# A nanobody on the helices of NusB

The starting design is a nanobody that sits against a largely helical surface of NusB, a bacterial transcription antitermination protein.

NusB sequence: MNNPSTPSARRKARRFTLQALYQWQLAGAAVSDIEAQFLANQDFAKVDREYFHDLLHGVLGQVKTLDEQLTPYLDRRVEELSQVEKAILRLGAFELKERQDVPYRVVINEGIELAKVFGAEDSFKYVNGVLDKLARQLRYAEASERRPRD

Starting nanobody: QVQLQESGGGLVQPGGSLRLSCAASGFTSGIQFMSWVRQAPGEGREWVSSIQEDGGATYYDDSVKGRFTIARDNVKNTLYLLMDSLKSDDTAVYYCTTLDMDATEGGGKLVWGQGTQVTVSS

Modelled complex:
């Protein structure tokens, strides 16, 4: 049985996941070691720890697939993205693909907010454009709005 | 607000040693995960080494493992790269970099220094 966490607790989980992905992209340490370092060094009292775990392990367990799905919508190779943009796009792609319980507009908005806080000046526009196009592919039924579901 | 400044580069013969320094300032909540990245002429940027904020865990690219040592002095807010057994392939501009976890202003949150040149030549 899932207990819903607050949007704030999940937002904090996304922020820590971004930071963990950044470290992995540079250093490549085992996912469990990165997670342990965050739990030891950061304050998780008001963070959705289960969501942090799911996001981090989920993204890193399928990085190649996520990159392949992003590639048609990028203006450059994945390797040429900034480390922050790469992490945000990988996280957003994972949520669009595997967290169908999260509305795609929420995924996109959260990616934009991460880009505004951690990215370069116009990164949020790029993140928005890429994730919007990917959502039309991965969330076709939801994006078409042909049938209300609420 | 985080600023990074590298120093210690120079010309050295193969087999020689250098110590790079990176002075860090402007952290609001203390020193963060920090990295060395290098770029040879006409090449992309290549990650070299990283160190956790508490200095406990260190990470190295396979090409430098056993030859380079990353260290930090959290009292001085300084990151070091001790480079031994230098090879011609180590010739590059070396940058220190960090992701500013306390970014509260607009602008680049991924912070880079201006770089220091290392040249390994016989």

Residues are numbered sequentially along each chain, not by an antibody scheme. All structures here are computer models, and the effects on binding are predicted from them rather than measured.

Three nanobody side chains gather around NusB Tyr22: Phe33 of CDR1, which also meets target Gln23, and Leu99 and Leu110 of CDR3. Framework Trp47 and CDR2 Tyr59 together cover NusB Leu26, Ala27 and Ala29, while CDR2 Gln52 hydrogen-bonds to target Gln23 and rests against Gln37. Elsewhere in CDR3, Met101 lies on NusB Gln19, and Lys109 on NusB Val117 and Phe118. Each candidate is made from and compared with the template, the best design so far.

## Around NusB Tyr22 and Gln23

The first candidate combines S35G in CDR1 with D54A in CDR2, and predicted binding is greatly reduced. Ser35 only grazes NusB Leu26, as Asp54 does NusB Asn41, yet the candidate has no reliable binding pose. Such faint contacts do not explain the loss, and neither substitution can be singled out.

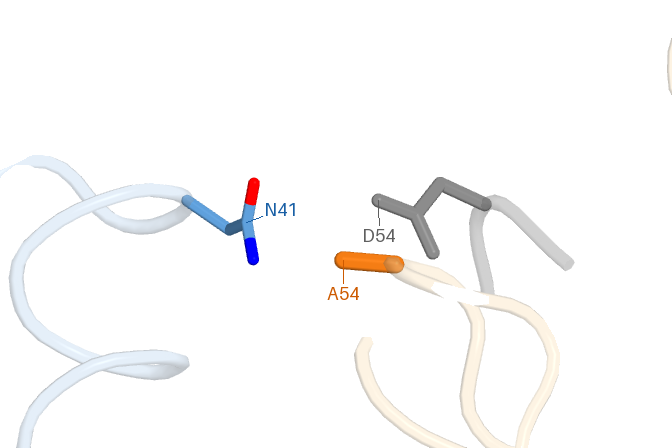
D54A beside NusB Asn41, with the old side chain in gray, the new one in orange and the target in blue. Dashes in these pictures mark polar contacts in a single prediction; only those that persist from model to model count as bonds in the text.

L99N, in CDR3, sharply reduces predicted binding. Leucine lies against the ring of NusB Tyr22, whereas with asparagine the nanobody cannot be placed with confidence. A polar amide is probably a poor replacement for that hydrocarbon surface.

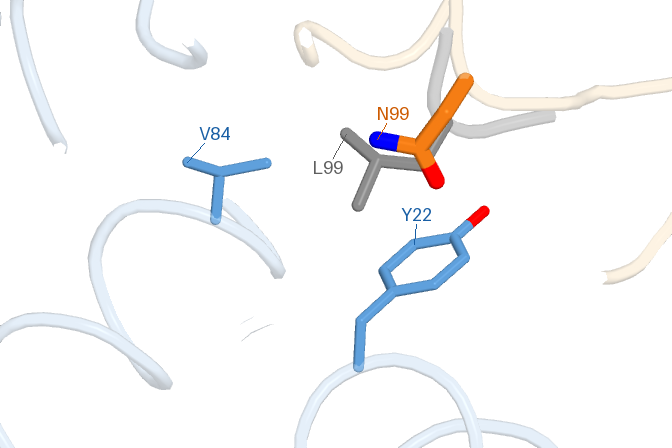
L99N laid onto the template's pose, with NusB Tyr22 and Val84.

With L110E, further along CDR3, predicted binding is greatly improved. Leucine packs only against NusB Tyr22, while glutamate keeps that contact and extends to Gln83 and Val84. Its methylene groups can still pack, and its carboxylate may better suit the polar surroundings of target Gln83. This candidate becomes the template.

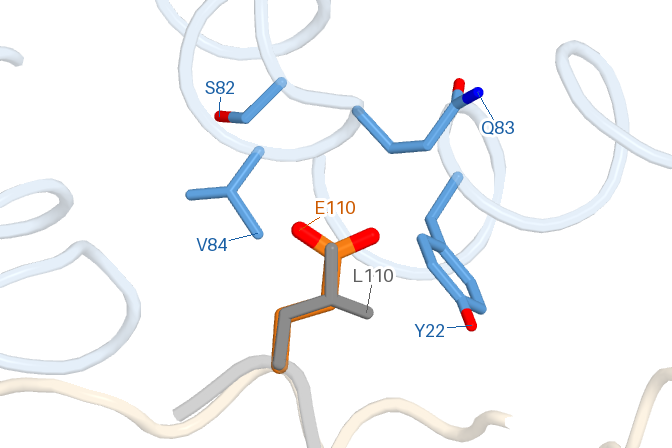
L110E among NusB Tyr22, Ser82, Gln83 and Val84.

The CDR1 substitution F33S brings a large reduction in predicted binding. In the template, the phenyl ring spans NusB Tyr22, Gln23 and Leu26. Serine is presumably too small to cover this patch, and no dependable pose emerges.

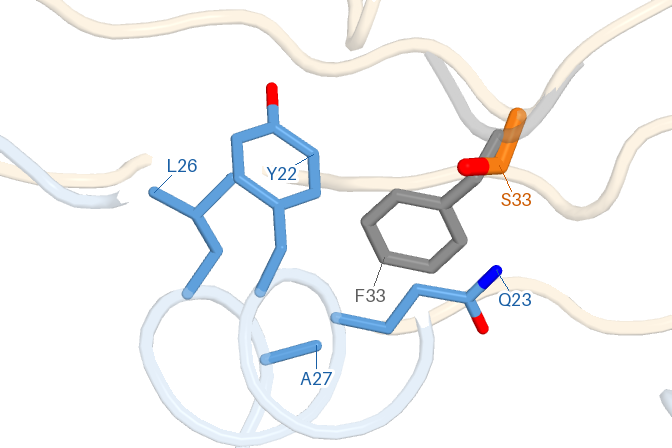
F33S laid onto the template's pose, with NusB Tyr22, Gln23, Leu26 and Ala27.

When S50M and Q52M enter CDR2 together, predicted binding is much reduced. Ser50 lightly touches NusB Ala27, and Gln52 hydrogen-bonds to NusB Gln23, but with two methionines the placement becomes uncertain. Crowding at position 50, loss of the amide at 52, or both could be responsible.

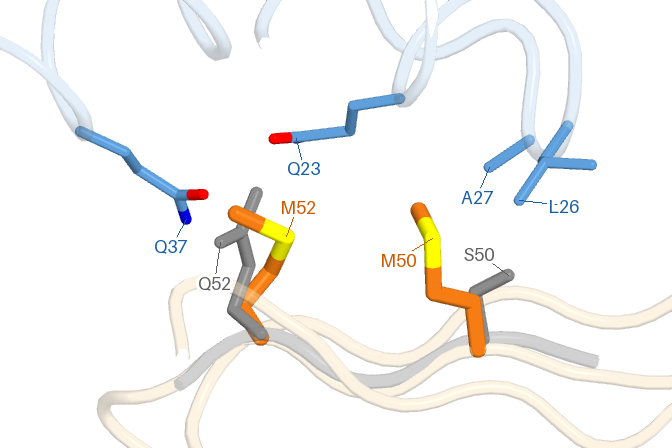
S50M and Q52M near NusB Gln23, Leu26, Ala27 and Gln37.

F33L strongly reduces predicted binding. Leucine keeps this CDR1 position hydrophobic, yet no convincing pose is found. The patch formed by NusB Tyr22, Gln23 and Leu26 appears to need the breadth and flat shape of a ring.

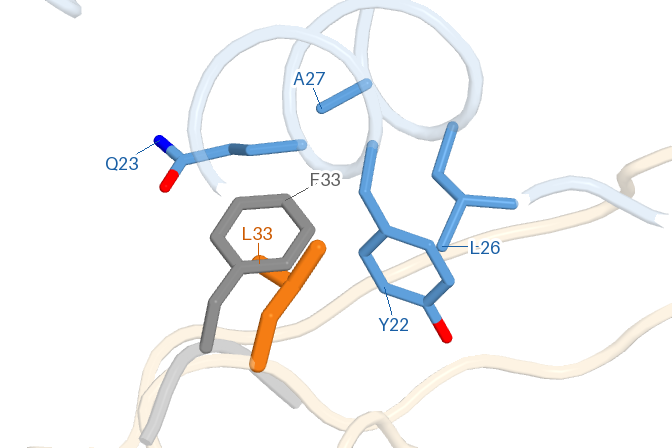
F33L facing NusB Tyr22, Gln23, Leu26 and Ala27.

## CDR3 and the helix bearing NusB Phe118

K109G removes a CDR3 side chain, and predicted binding is improved. Lysine leans on NusB Phe118, whereas glycine just brushes Val117 and Phe118. Elsewhere in the loop, Ala103 now packs against target Phe118 and the Met101 backbone hydrogen-bonds to target Arg15, although Glu110 loses its contact with target Tyr22. Glycine may let the loop settle more favorably, and it is carried forward.

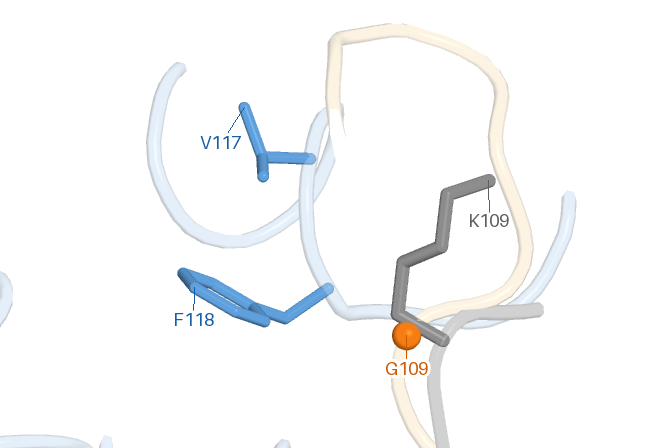
K109G beside NusB Val117 and Phe118.

Pairing E53I in CDR2 with E105S in CDR3 improves predicted binding. Glu53 packs against NusB Asn41 and hydrogen-bonds to Gln42, while Glu105 rests on NusB Lys116, close to the like-charged target Glu113. Neither replacement keeps a steady contact. Relief of charge repulsion is a plausible benefit, though the two substitutions are not tested separately.

The neighboring contacts shift too. Nanobody Gln52 and Tyr59 gain hydrogen bonds to NusB Gln37, and nanobody Asp54 settles against NusB Asn41. In CDR3, Leu99 gives up contacts with target Gln19 and Phe118, and Met101 loses a backbone hydrogen bond to target Gln19. Both substitutions join the template.

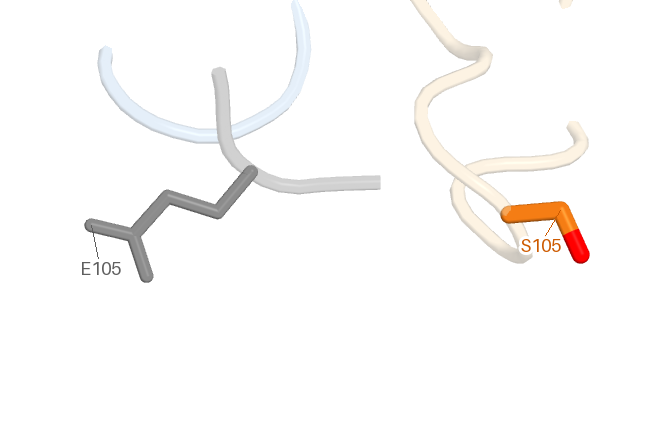
E105S, with the previous nanobody laid onto the new pose and no NusB residue near enough to draw.

## The edge at NusB Gln37, Asn41 and Gln42

D54M in CDR2 and A103S in CDR3 leave predicted binding essentially unchanged. Methionine meets NusB Asn41 as aspartate does, and position 103 trades a light touch on NusB Val117 for a hydrogen bond to Arg15. The pair shows no net benefit from that bond, and the template is kept.

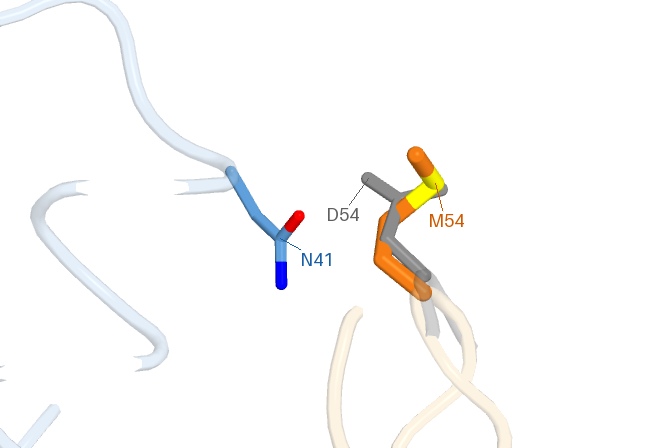
D54M next to NusB Asn41.

With D54G alone, predicted binding is about the same. Packing against NusB Asn41 dwindles to a glancing contact, which suggests that it contributes little in this template. The substitution is not retained.

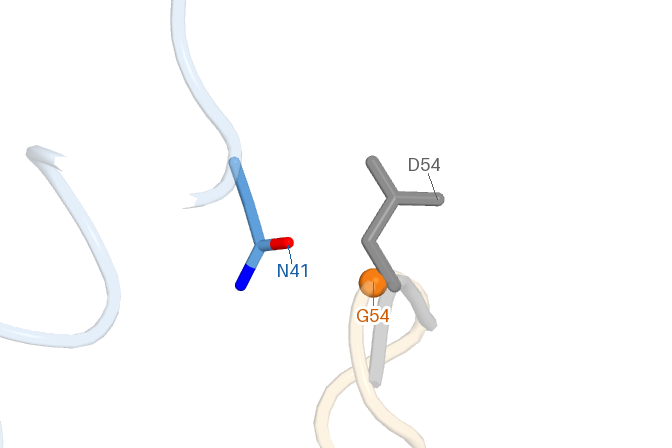
D54G next to NusB Asn41.

A candidate carrying Q32D in CDR1 and Q52V in CDR2 shows no appreciable change in predicted binding. Asp32 hydrogen-bonds to NusB Gln19 and Gln42, which the original glutamine only skims. Val52 still packs against NusB Gln37 but cannot form the side-chain hydrogen bonds to it and Gln23, and nanobody Tyr59 also loses its bond to target Gln37. Gains and losses may cancel, and the template stands.

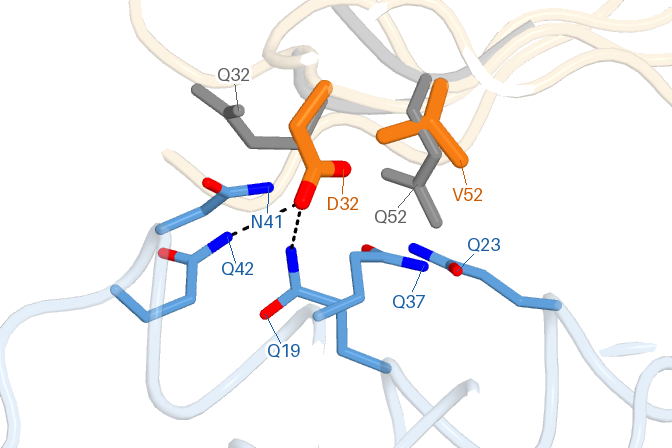
Q32D and Q52V with NusB Gln19, Gln23, Gln37, Asn41 and Gln42.

## Along the helix from NusB Arg15 to Leu26

M101E, in CDR3, reduces predicted binding. Glutamate preserves the backbone hydrogen bond to NusB Arg15 and the contacts with Gln19 and Phe118, but lacks methionine's packing against that arginine. Nanobody Leu99 picks up target Gln19 and Phe118, while nanobody Glu110 loses the contact with target Tyr22 that it has in this template. Despite the positive charge nearby, the site seems to prefer a nonpolar side chain.

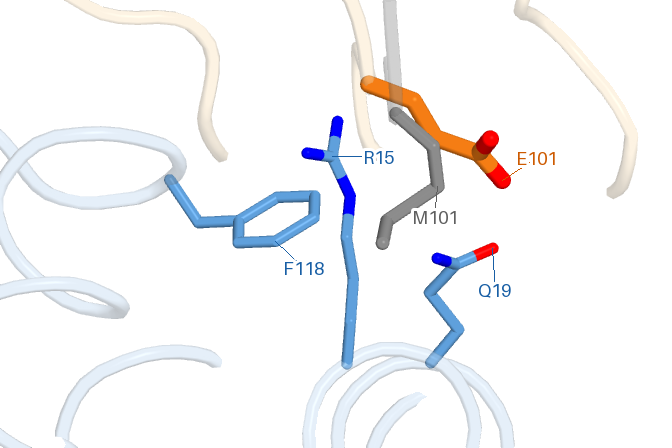
M101E among NusB Arg15, Gln19 and Phe118.

With T97W at the base of CDR3, predicted binding is severely reduced. Threonine scarcely reaches NusB Tyr22, whereas tryptophan presses against Tyr22, Leu26 and Gln83. However, nanobody Phe33 loses target Tyr22, and the Met101 backbone loses its bond to target Arg15. The bulky indole probably makes its contacts by displacing better ones.

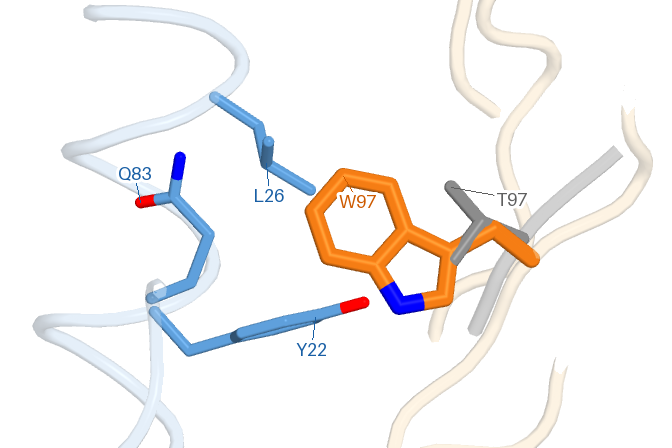
T97W against NusB Tyr22, Leu26 and Gln83.

Q52T in CDR2 leaves predicted binding effectively unchanged. Threonine only grazes NusB Gln37, without glutamine's hydrogen bonds to it and Gln23. Nanobody Phe33 and Asp54 also lose their packing against target Tyr22 and Asn41, respectively. The contacts do not explain why so little is lost, and the template keeps its glutamine.

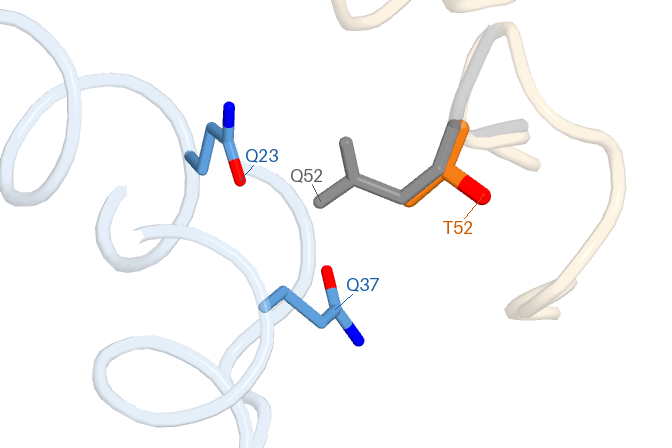
Q52T near NusB Gln23 and Gln37.

Combining F33I in CDR1 with L99F in CDR3 greatly reduces predicted binding. Of the Phe33 contacts, isoleucine keeps only NusB Gln23, while Phe99 spreads beyond NusB Tyr22 to Leu18, Gln19, Val84 and Phe118. Nanobody Trp47 gains a hydrogen bond to the backbone of target Leu26, and nanobody Met101 gains target Phe16 but loses Phe118 and its backbone bond to Arg15. Other candidates make the missing ring at position 33 a likely cause, but the effect of Phe99 cannot be separated from it.

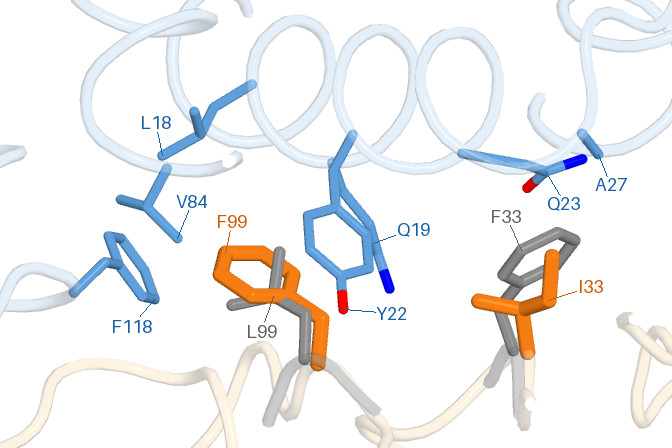
F33I and L99F with NusB Leu18, Gln19, Tyr22, Gln23, Ala27, Val84 and Phe118.

When F33S is made in the present template, predicted binding is again greatly reduced. This time a pose is available, in which serine touches NusB Gln23 but reaches neither Tyr22 nor Leu26. New packing between nanobody Gln32 and target Gln42 evidently does not compensate.

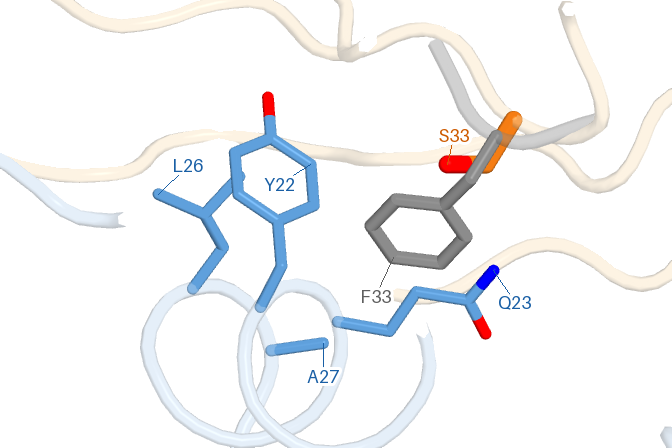
F33S facing NusB Tyr22, Gln23, Leu26 and Ala27.

F33M in CDR1, together with G109Y in CDR3, causes a steep reduction in predicted binding. The ring covering NusB Tyr22, Gln23 and Leu26 is gone, a large side chain replaces the glycine near NusB Val117 and Phe118, and no trustworthy pose remains. Either change could contribute.

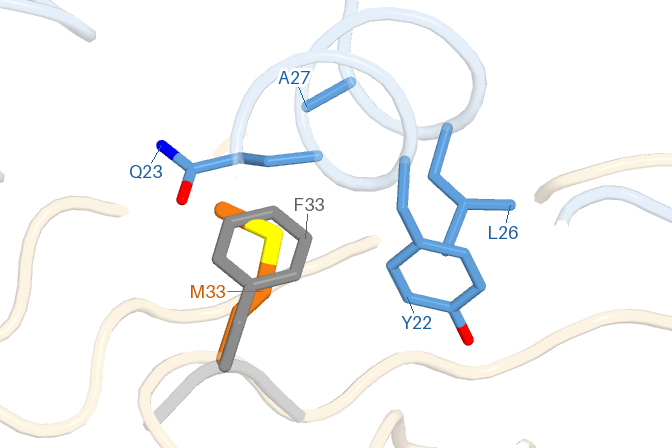
F33M facing NusB Tyr22, Gln23, Leu26 and Ala27.

## The interface as a whole

The best design of the series carries E53I, E105S, K109G and L110E. Its interface is modelled with confidence, and its predicted binding is greatly improved over the start.

Final nanobody: QVQLQESGGGLVQPGGSLRLSCAASGFTSGIQFMSWVRQAPGEGREWVSSIQIDGGATYYDDSVKGRFTIARDNVKNTLYLLMDSLKSDDTAVYYCTTLDMDATSGGGGEVWGQGTQVTVSS

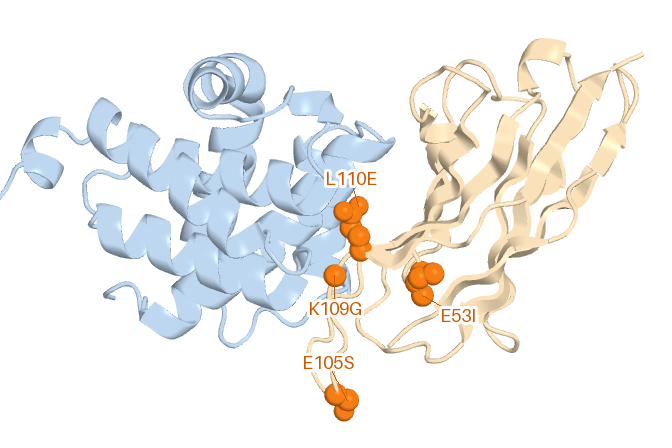
The final complex, with NusB in pale blue, the nanobody in pale orange and the side chains that differ from the start as orange spheres.

The predictions favor a binder that covers NusB Tyr22, Gln23 and Leu26 with a phenyl ring at position 33, supported by a nonpolar leucine at 99. They prefer glutamate to leucine at 110, reaching target Gln83 and Val84, and methionine to glutamate at 101, among target Arg15, Gln19 and Phe118. The aromatic Trp47 and Tyr59 extend the binder's surface over target Leu26, Ala27 and Ala29, though neither is varied.

Glycine is favored over lysine at binder position 109, and Ile53 with Ser105 over the two glutamates, possibly because an acid near NusB Glu113 is costly. Binder positions 52 and 54 accept several side chains in the final template. The predictions argue against replacing the ring at 33, putting polar groups at 99 or 101, and adding bulk at 97, even when that bulk brings new contacts.